Biochemist: Which surface does this 71-residue minibinder cover on its target, a TfoX/Sxy family transcriptional regulator of competence genes from Microbacteriaceae?

The target sequence is MSTSPGTVQFIEDQLGTLAIRTAAMFGEYGIYCDEKIVGLICDDTLFIKPSDAAAELFARTEPAPPYPGAKLYRRVPGEALEDREWLQEAVQATADALPTPPPKKPRTPRGAA

The starting binder is SKKEKIIAAITLIITAIRNLINMILYYREYVKKMKKNSEHSRIDAYAMKEMIIDYGESIVKQIKELIKLLQ

Predicted starting complex, target first:
């Protein structure tokens, strides 16, 4: 049911030239590139968010839900995960296609920086 | 068959309950990230809001499938 830390570290190593961060999410991991969530790591498997901009790169992936009942992501098979150049291209193209997260939600600050 | 319909209905119900539990867990984590109020925790909260919405949409889809199956 969960993703091992070794799997997360392997994926991070494959993407080492990119601005990558992972965050644990109840036995799953969110994977960020350029501070945009580009996918999920569920059950030792990388799922990348679909986009039209990366569609040609996704030919090596399969549409699949990362959890039961979910909308489809692009599941990365192990052979594609081993292809560092392709993986970095696919992840960066996905990040580039995603909207920048909203800046800090404005609040009337009282002592906030 | 009738047995297949019953199994499908039970599967939809179990999946919907699992997704509801996960949606609640992500909501709780969202609140924690908002309280921490750091730059990374706010970015994480945004991602968790997306997950909450996605789980909610999945639950609605499962309920619609269940209704259709039972008619």
């Amino acid at each position: 049911m969960s993703t091992s830390p070794g799997t997360v570290q392997f994926i991070e190593d494959q993407l080492g030239t990119l601005a990558i961060r992972t965050a644990a999410m109840f036995g799953e991991y969110g994977i960020y590139c350029d501070e945009k969530i580009v996918g999920l790591i569920c059950d030792d498997t990388l799922f990348i968010k679909p986009s039209d901009a990366a569609a040609e790169l996704f030919a090596r992936t399969e549409p699949a839900p990362p959890y039961p009942g979910a909308k489809l992501y692009r599941r990365v098979p192990g052979e594609a995960l081993e292809d560092r150049e392709w993986l970095q291209e696919a992840v960066q193209a996905t990040a580039d296609a995603l909207p920048t997260p909203p800046p800090k939600k404005p609040r009337t600050p009282r002592g906030a920086a | 068959s009738k047995k297949e319909k019953i199994i499908a209905a039970i599967t939809l119900i179990i999946t919907a309950i699992r997704n509801l539990i996960n949606m609640i867990l992500y909501y709780r984590e969202y609140v924690k990230k908002m309280k921490k109020n750091s730059e990374h925790s706010r970015i994480d909260a945004y991602a968790m809001k997306e997950m909450i919405i996605d789980y909610g949409e999945s639950i609605v889809k499962q309920i619609k499938e269940l209704i259709k199956l039972l008619q």

Structural biologist: It covers several strands and their neighbouring loops. Binder helix 1 lies against target M25, F26 and P68. Helix 2 crosses target strand residues R21, Y32, I37 and L40, reaching the loops around Y67 and P101. All structures and binding outcomes here are computed predictions, not measurements. Each trial is compared with the reference, the best design so far, and only improvements are carried forward.

Biochemist: Is binding worse or better with H40Y/D44N/Y55M?

Structural biologist: Worse, by prediction. On helix 2, H40 grazes target R21 and E35, D44 forms a salt bridge with target R21 and a hydrogen bond to Y32, and Y55 rests against target Y67. The variant cannot be placed reliably. Removing D44's charge is a plausible cause, though the changes are not separated.

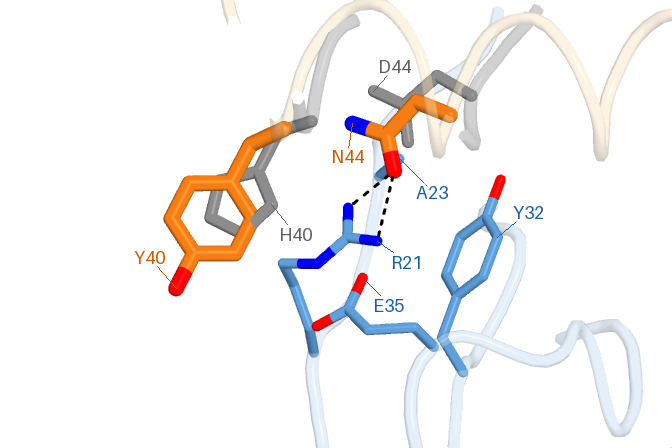
Binder changes D44N/H40Y near target R21, Y32 and E35, with old side chains gray, new ones orange and target residues blue. These views use one predicted model apiece and draw its polar contacts as dashes; the text goes by what most predictions agree on, which may be fewer bonds.

Biochemist: If we introduce L25I/E29S/A47E, should we expect the binder to improve?

Structural biologist: No, expect a decline. Helix 1's L25 and E29 contact target F26, while helix 2's A47 sits against target Y32 and I37. No dependable binding arrangement emerges afterward, perhaps because a long, charged glutamate fits poorly in alanine's hydrophobic spot.

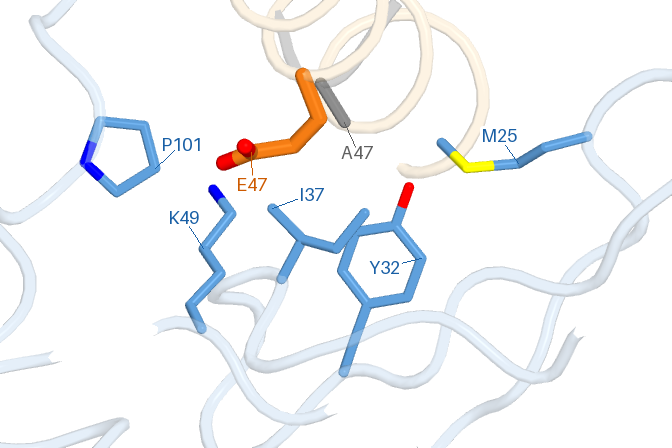
Binder change A47E beside target Y32 and I37.

Biochemist: Imagine a binder differing from the reference only by A47I/M51F. How would its affinity compare?

Structural biologist: Lower predicted affinity. A47 meets target Y32 and I37, and M51, a turn along, meets target L40. Both replacements stay hydrophobic but add bulk, so crowding is a reasonable guess, although the new contacts are uncertain.

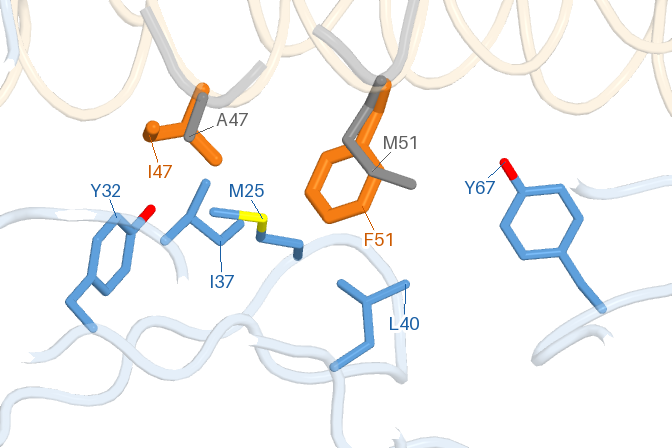
Binder changes A47I/M51F among target Y32, I37 and L40.

Biochemist: Is binding worse or better with Y55L?

Structural biologist: Neither; predicted binding is about unchanged. Leucine lies against target Y67 as tyrosine does, suggesting that this contact needs no aromatic ring from the binder. The starting design remains the reference.

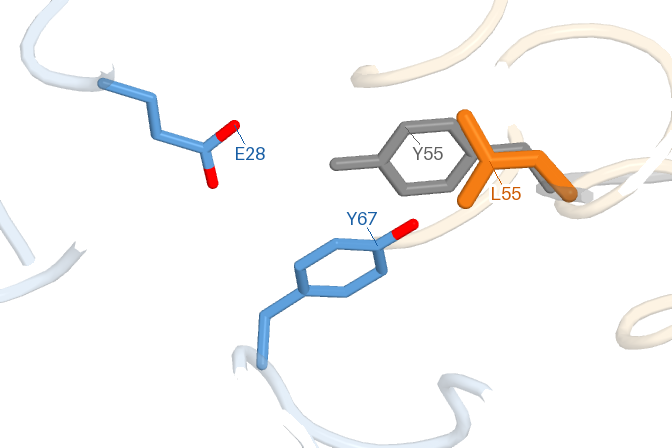
Binder change Y55L near target E28 and Y67.

Biochemist: Should we expect improvement from Y46I/E50M/D54K?

Structural biologist: No, expect a decline. Along helix 2, Y46 covers target P101 and P102, while E50 and D54 form salt bridges with target K49 and K71, respectively. The variant has no clear placement. Removing both acids and facing one lysine with another probably spoils the charge match, and losing the ring may contribute.

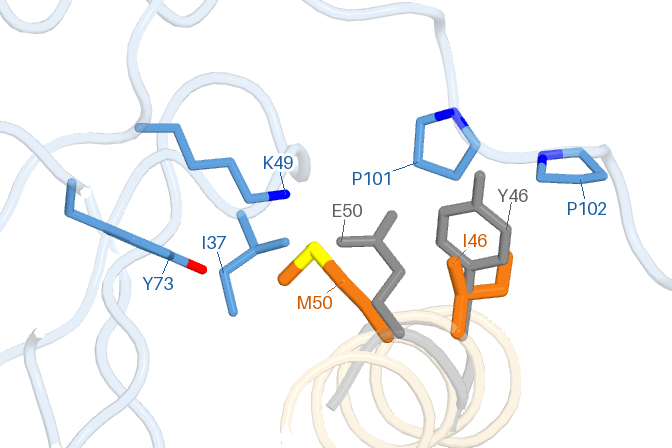
Binder changes Y46I/E50M laid onto the reference's pose, near target K49, P101 and P102.

Biochemist: Picture the reference with R18K/I43Y/Q62K. How would its affinity compare?

Structural biologist: Higher predicted affinity, making this the new reference. Helix 1's position 18 trades a faint contact with target P68 for one with M1. On helix 2, Y43 keeps isoleucine's contact with target E35 and adds P101, while K62 settles against target P68, which glutamine only brushes. Binder R42 gains hydrogen bonds to the backbone of target P101 and P102, and binder K36 gains a backbone hydrogen bond with target K104. A firmer hold on that proline-rich stretch may explain the gain, but no single change can take credit.

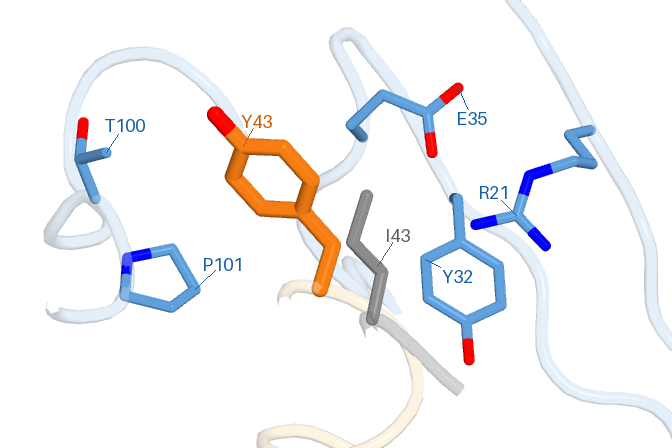
Binder change I43Y beside target E35 and P101.

Biochemist: Does D44N/M48A/M51L make binding worse or better?

Structural biologist: Far worse in the prediction, with no trustworthy placement. Asparagine cannot reproduce D44's salt bridge to target R21, alanine removes most of the side chain touching target M25, and leucine reshapes the one touching target L40. Helix 2 may lose several supports at once.

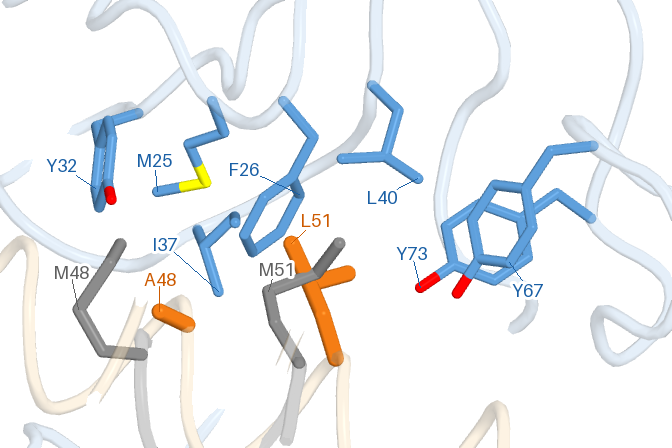
Binder changes M48A/M51L near target M25, F26 and L40.

Biochemist: If we introduce K18L/Y46Q, should the binder improve?

Structural biologist: No, expect a large decline. K18 hardly reaches target M1, whereas Y46 lies against target P101 and P102. The new contacts are unresolved, but aromatic rings pack well on prolines, making the loss of tyrosine my main suspect.

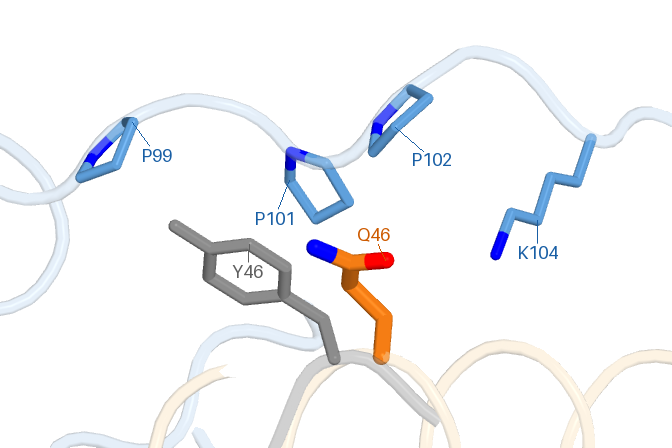
Binder change Y46Q beside target P101 and P102.

Biochemist: Imagine only K33E/Y43R differing from the reference. How would affinity compare?

Structural biologist: Much lower predicted affinity. Helix 1's K33 skims target K104, and binder Y43 contacts target E35 and P101. Both new charges look complementary on paper, yet the variant finds no convincing position. The old contacts don't readily explain this.

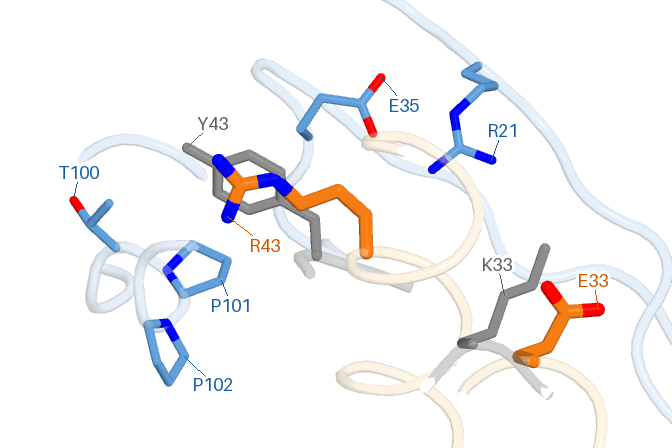
Binder changes Y43R/K33E with target R21, E35 and P101.

Biochemist: Is binding worse or better with D44Q/Y46M?

Structural biologist: Predicted binding is worse, and the variant's placement is uncertain. Glutamine lacks the charge that D44 offers target R21, and methionine lacks the flat ring that Y46 offers target P101 and P102. Either loss could matter.

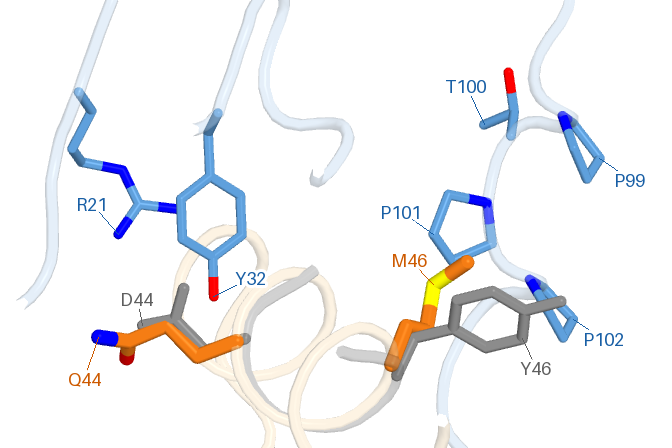
Binder changes D44Q/Y46M laid onto the reference's pose, near target R21, Y32, P101 and P102.

Biochemist: Would you expect N19D/L25F/K36E to improve the binder?

Structural biologist: No, I expect a decline. Helix 1's N19 touches target Y67 and hydrogen-bonds to the backbone of P68; aspartate barely reaches either. Position 25 still contacts target F26, loop position 36 keeps its backbone bond with target K104, and binder K62 gains a bond to target P68's backbone. N19D seems the likeliest cause, since aspartate lacks asparagine's hydrogen bond donor.

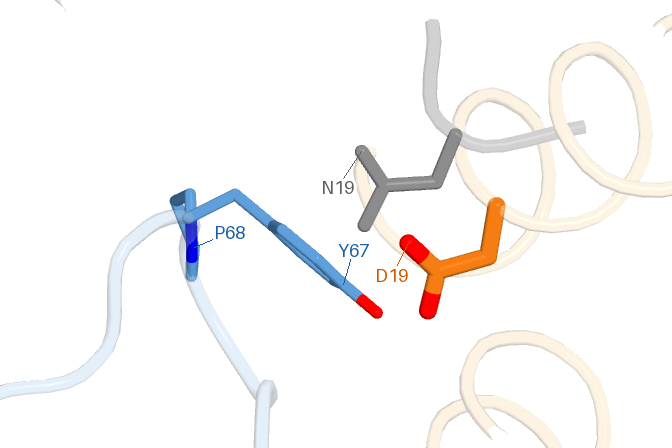
Binder change N19D beside target Y67 and P68.

Biochemist: Suppose the only difference is E29K/Y43W. How would affinity compare?

Structural biologist: Far lower than the reference's, by prediction. Binder E29 now only grazes target F26, while binder Y43 rests against target E35 and P101. The variant has no reliable placement. Tryptophan may be too bulky there, though the charge reversal could also be responsible.

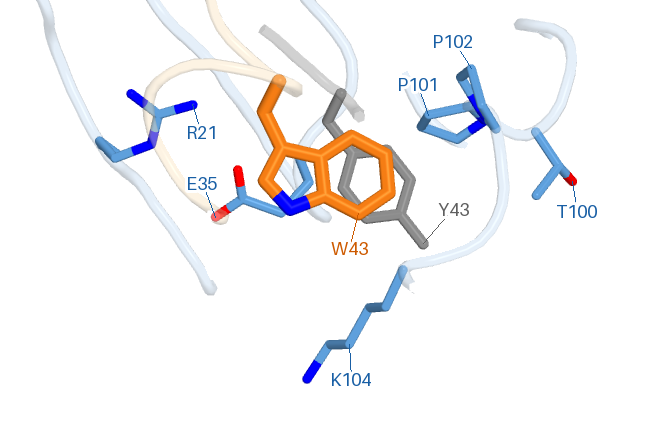
Binder change Y43W near target E35 and P101.

Biochemist: Is binding worse or better with L25S/K62N?

Structural biologist: Worse, as modelled. Position 25 moves from target F26 to M25, and binder N62 only brushes target P68 and G69, where lysine rests against P68. Binder S58 trades packing against target G69 for a hydrogen bond to Y67, and binder R42 loses its bond to target P102. The shorter side chains probably cover these loops less well.

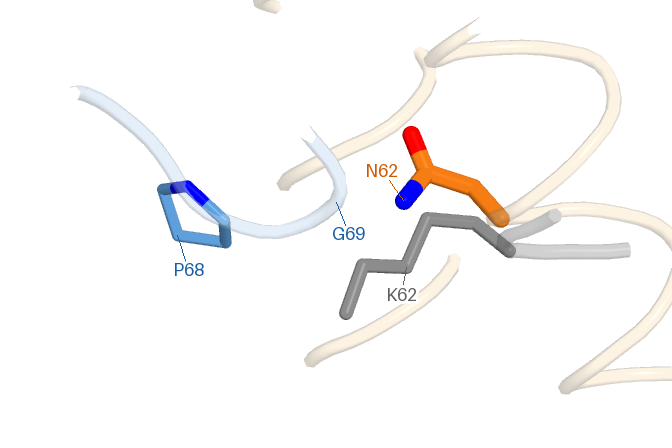
Binder change K62N beside target P68 and G69.

Biochemist: If we introduce Y43H/D44E, should we expect improvement?

Structural biologist: No, expect a decline. Histidine keeps tyrosine's contact with target P101 but loses E35. Glutamate preserves the salt bridge to target R21 and avoids aspartate's close approach to the like-charged E35, but loses the hydrogen bond to Y32. Binder K36 and R42 also lose their bonds to the proline-rich stretch, so keeping the salt bridge seems insufficient.

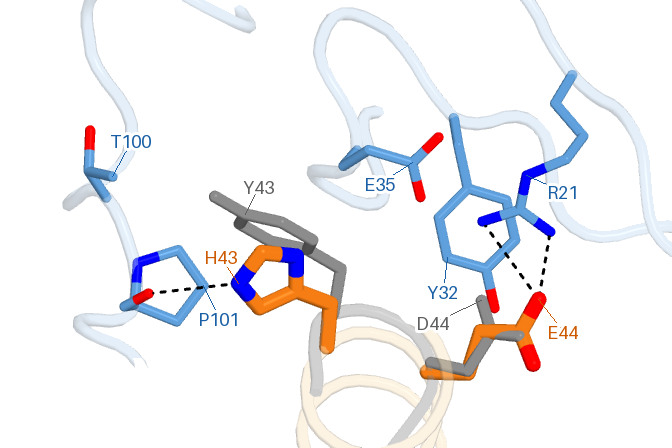
Binder changes Y43H/D44E among target R21, Y32, E35 and P101.

Biochemist: Imagine the current reference with only Y55L added. How would its affinity compare?

Structural biologist: Much higher predicted affinity, so this becomes the reference. Y55 contacts target Y67 and hydrogen-bonds to E28; leucine gives up that bond, keeps Y67 and adds G69. The binder shifts, bringing its L12 against target P68 and its M23 against target F26 and Y67. Meanwhile, binder K36 releases target K104, and binder R42 and Y46 lose contacts with target P101. The smaller side chain may let helix 1 settle closer. Since the same change is neutral in the starting design, its benefit appears to depend on R18K/I43Y/Q62K.

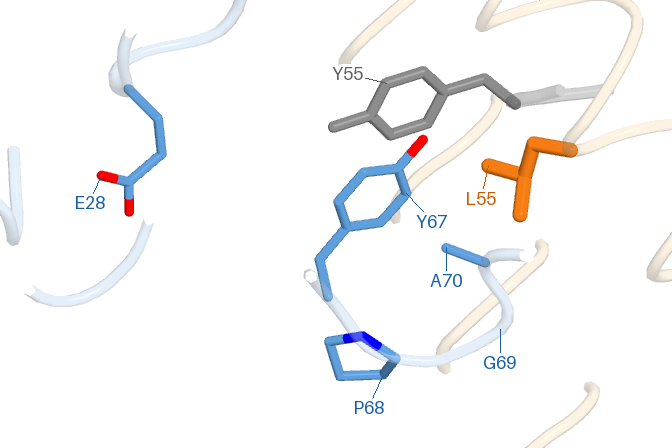
Binder change Y55L near target E28, Y67 and G69.

Biochemist: Is binding worse or better with M51W/D54Q?

Structural biologist: Predicted binding is worse. Tryptophan keeps methionine's contacts with target F26 and L40 and adds M25. Glutamine still touches target K71 but loses aspartate's salt bridge. That loss may outweigh the added contact, or tryptophan may crowd the site.

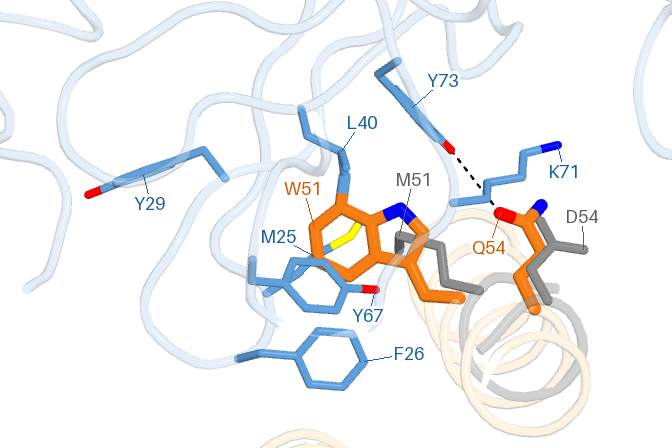
Binder changes M51W/D54Q near target M25, F26, L40 and K71.

Biochemist: Should we expect Y43L/M51I to improve the binder?

Structural biologist: Yes, improvement is expected, and both changes join the reference. Leucine retains tyrosine's contacts with target E35 and P101 and its backbone hydrogen bond with Y32. Isoleucine keeps target F26 but loses L40, and binder A47 loses target M25. The contacts don't explain the gain, and neither change is isolated.

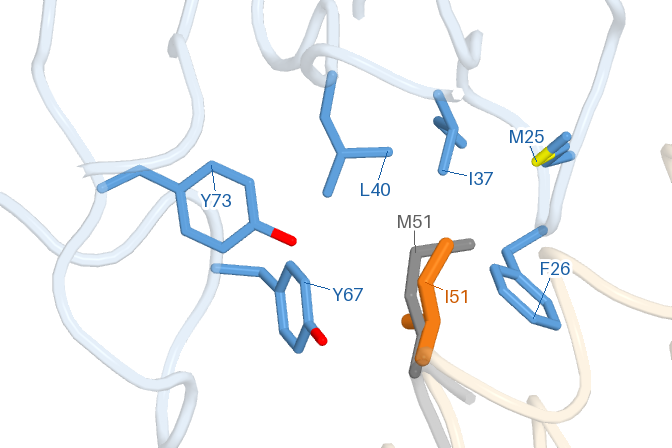
Binder change M51I near target M25, F26 and L40.

Biochemist: Picture the reference with L43I/K62N. How would its affinity compare?

Structural biologist: Much lower predicted affinity. Isoleucine touches target Y32 and E35 but loses the backbone bond and the P101 contact. Position 62 leaves target G69 and finds no lasting partner. Binder L25 and A47 gain contacts with target F26 and Y32, respectively, but binder L12, T15 and N19 all lose their hold on target P68, which probably matters more.

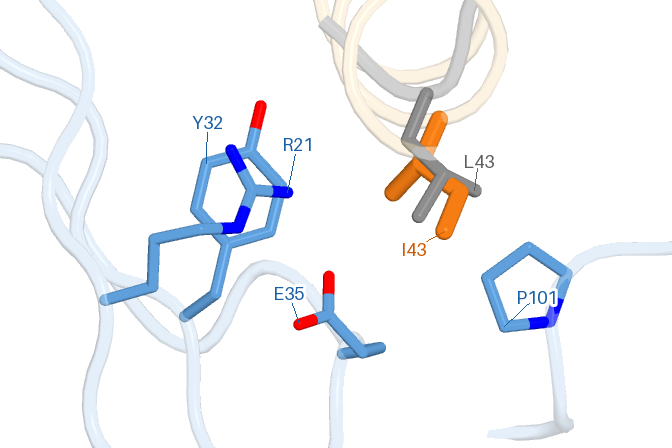
Binder change L43I beside target Y32, E35 and P101.

Biochemist: Is binding worse or better with D44L/Y46V/M48N?

Structural biologist: Far worse in the prediction, with no dependable placement. Binder D44 bonds with target R21 and Y32, binder Y46 meets target P102, and binder M48 covers target M25 and F26. Making the acid greasy, removing the ring and making the methionine polar probably mismatches these patches.

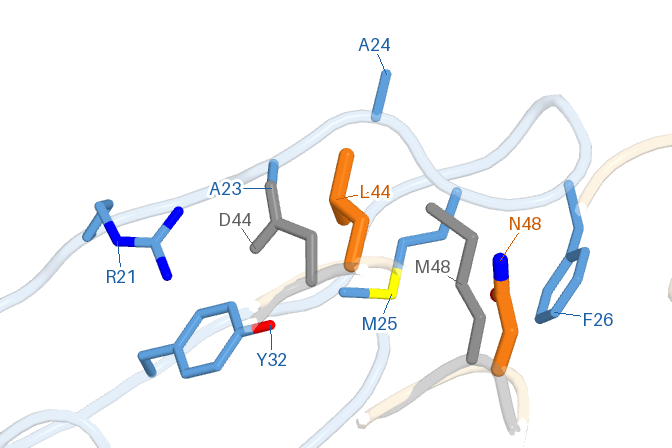
Binder changes D44L/M48N laid onto the reference's pose, near target R21, M25, F26 and Y32.

Biochemist: Which design is best overall?

Structural biologist: The one carrying R18K/I43L/M51I/Y55L/Q62K. It is predicted to bind far better than the start, with a confidently modelled interface.

Its sequence is SKKEKIIAAITLIITAIKNLINMILYYREYVKKMKKNSEHSRLDAYAMKEIIIDLGESIVKKIKELIKLLQ

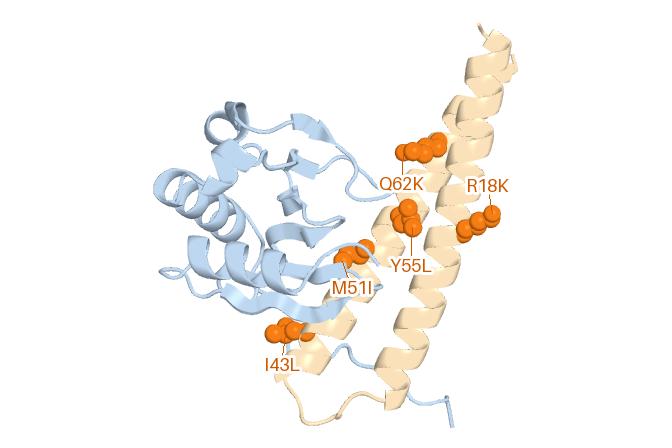
The whole final complex, with the target pale blue, the binder pale orange and side chains that differ from the start as orange spheres.

Biochemist: So what does this target want from a binder?

Structural biologist: The predictions favor a hydrophobic centre flanked by acids, although most evidence comes from combined changes. On helix 2, that means a small A47 against target I37, M48, I51 and I52 around target F26, and leucine at 55 against target Y67 and G69, the only gain traced to a single change. Aspartates at 44 and 54 pair with target R21 and K71. Leucine at 43 and tyrosine at 46 meet target P101 and P102. Binder L12, T15, N19, M23, S58 and K62 hold the target loop from Y67 to G69, with position 19 apparently needing a hydrogen bond donor.

The predictions favor avoiding neutralized or reversed acids on helix 2, added bulk at 47 and 51, a small or polar residue at 48, loss of the ring at 46, arginine or tryptophan at 43, and asparagine at 62.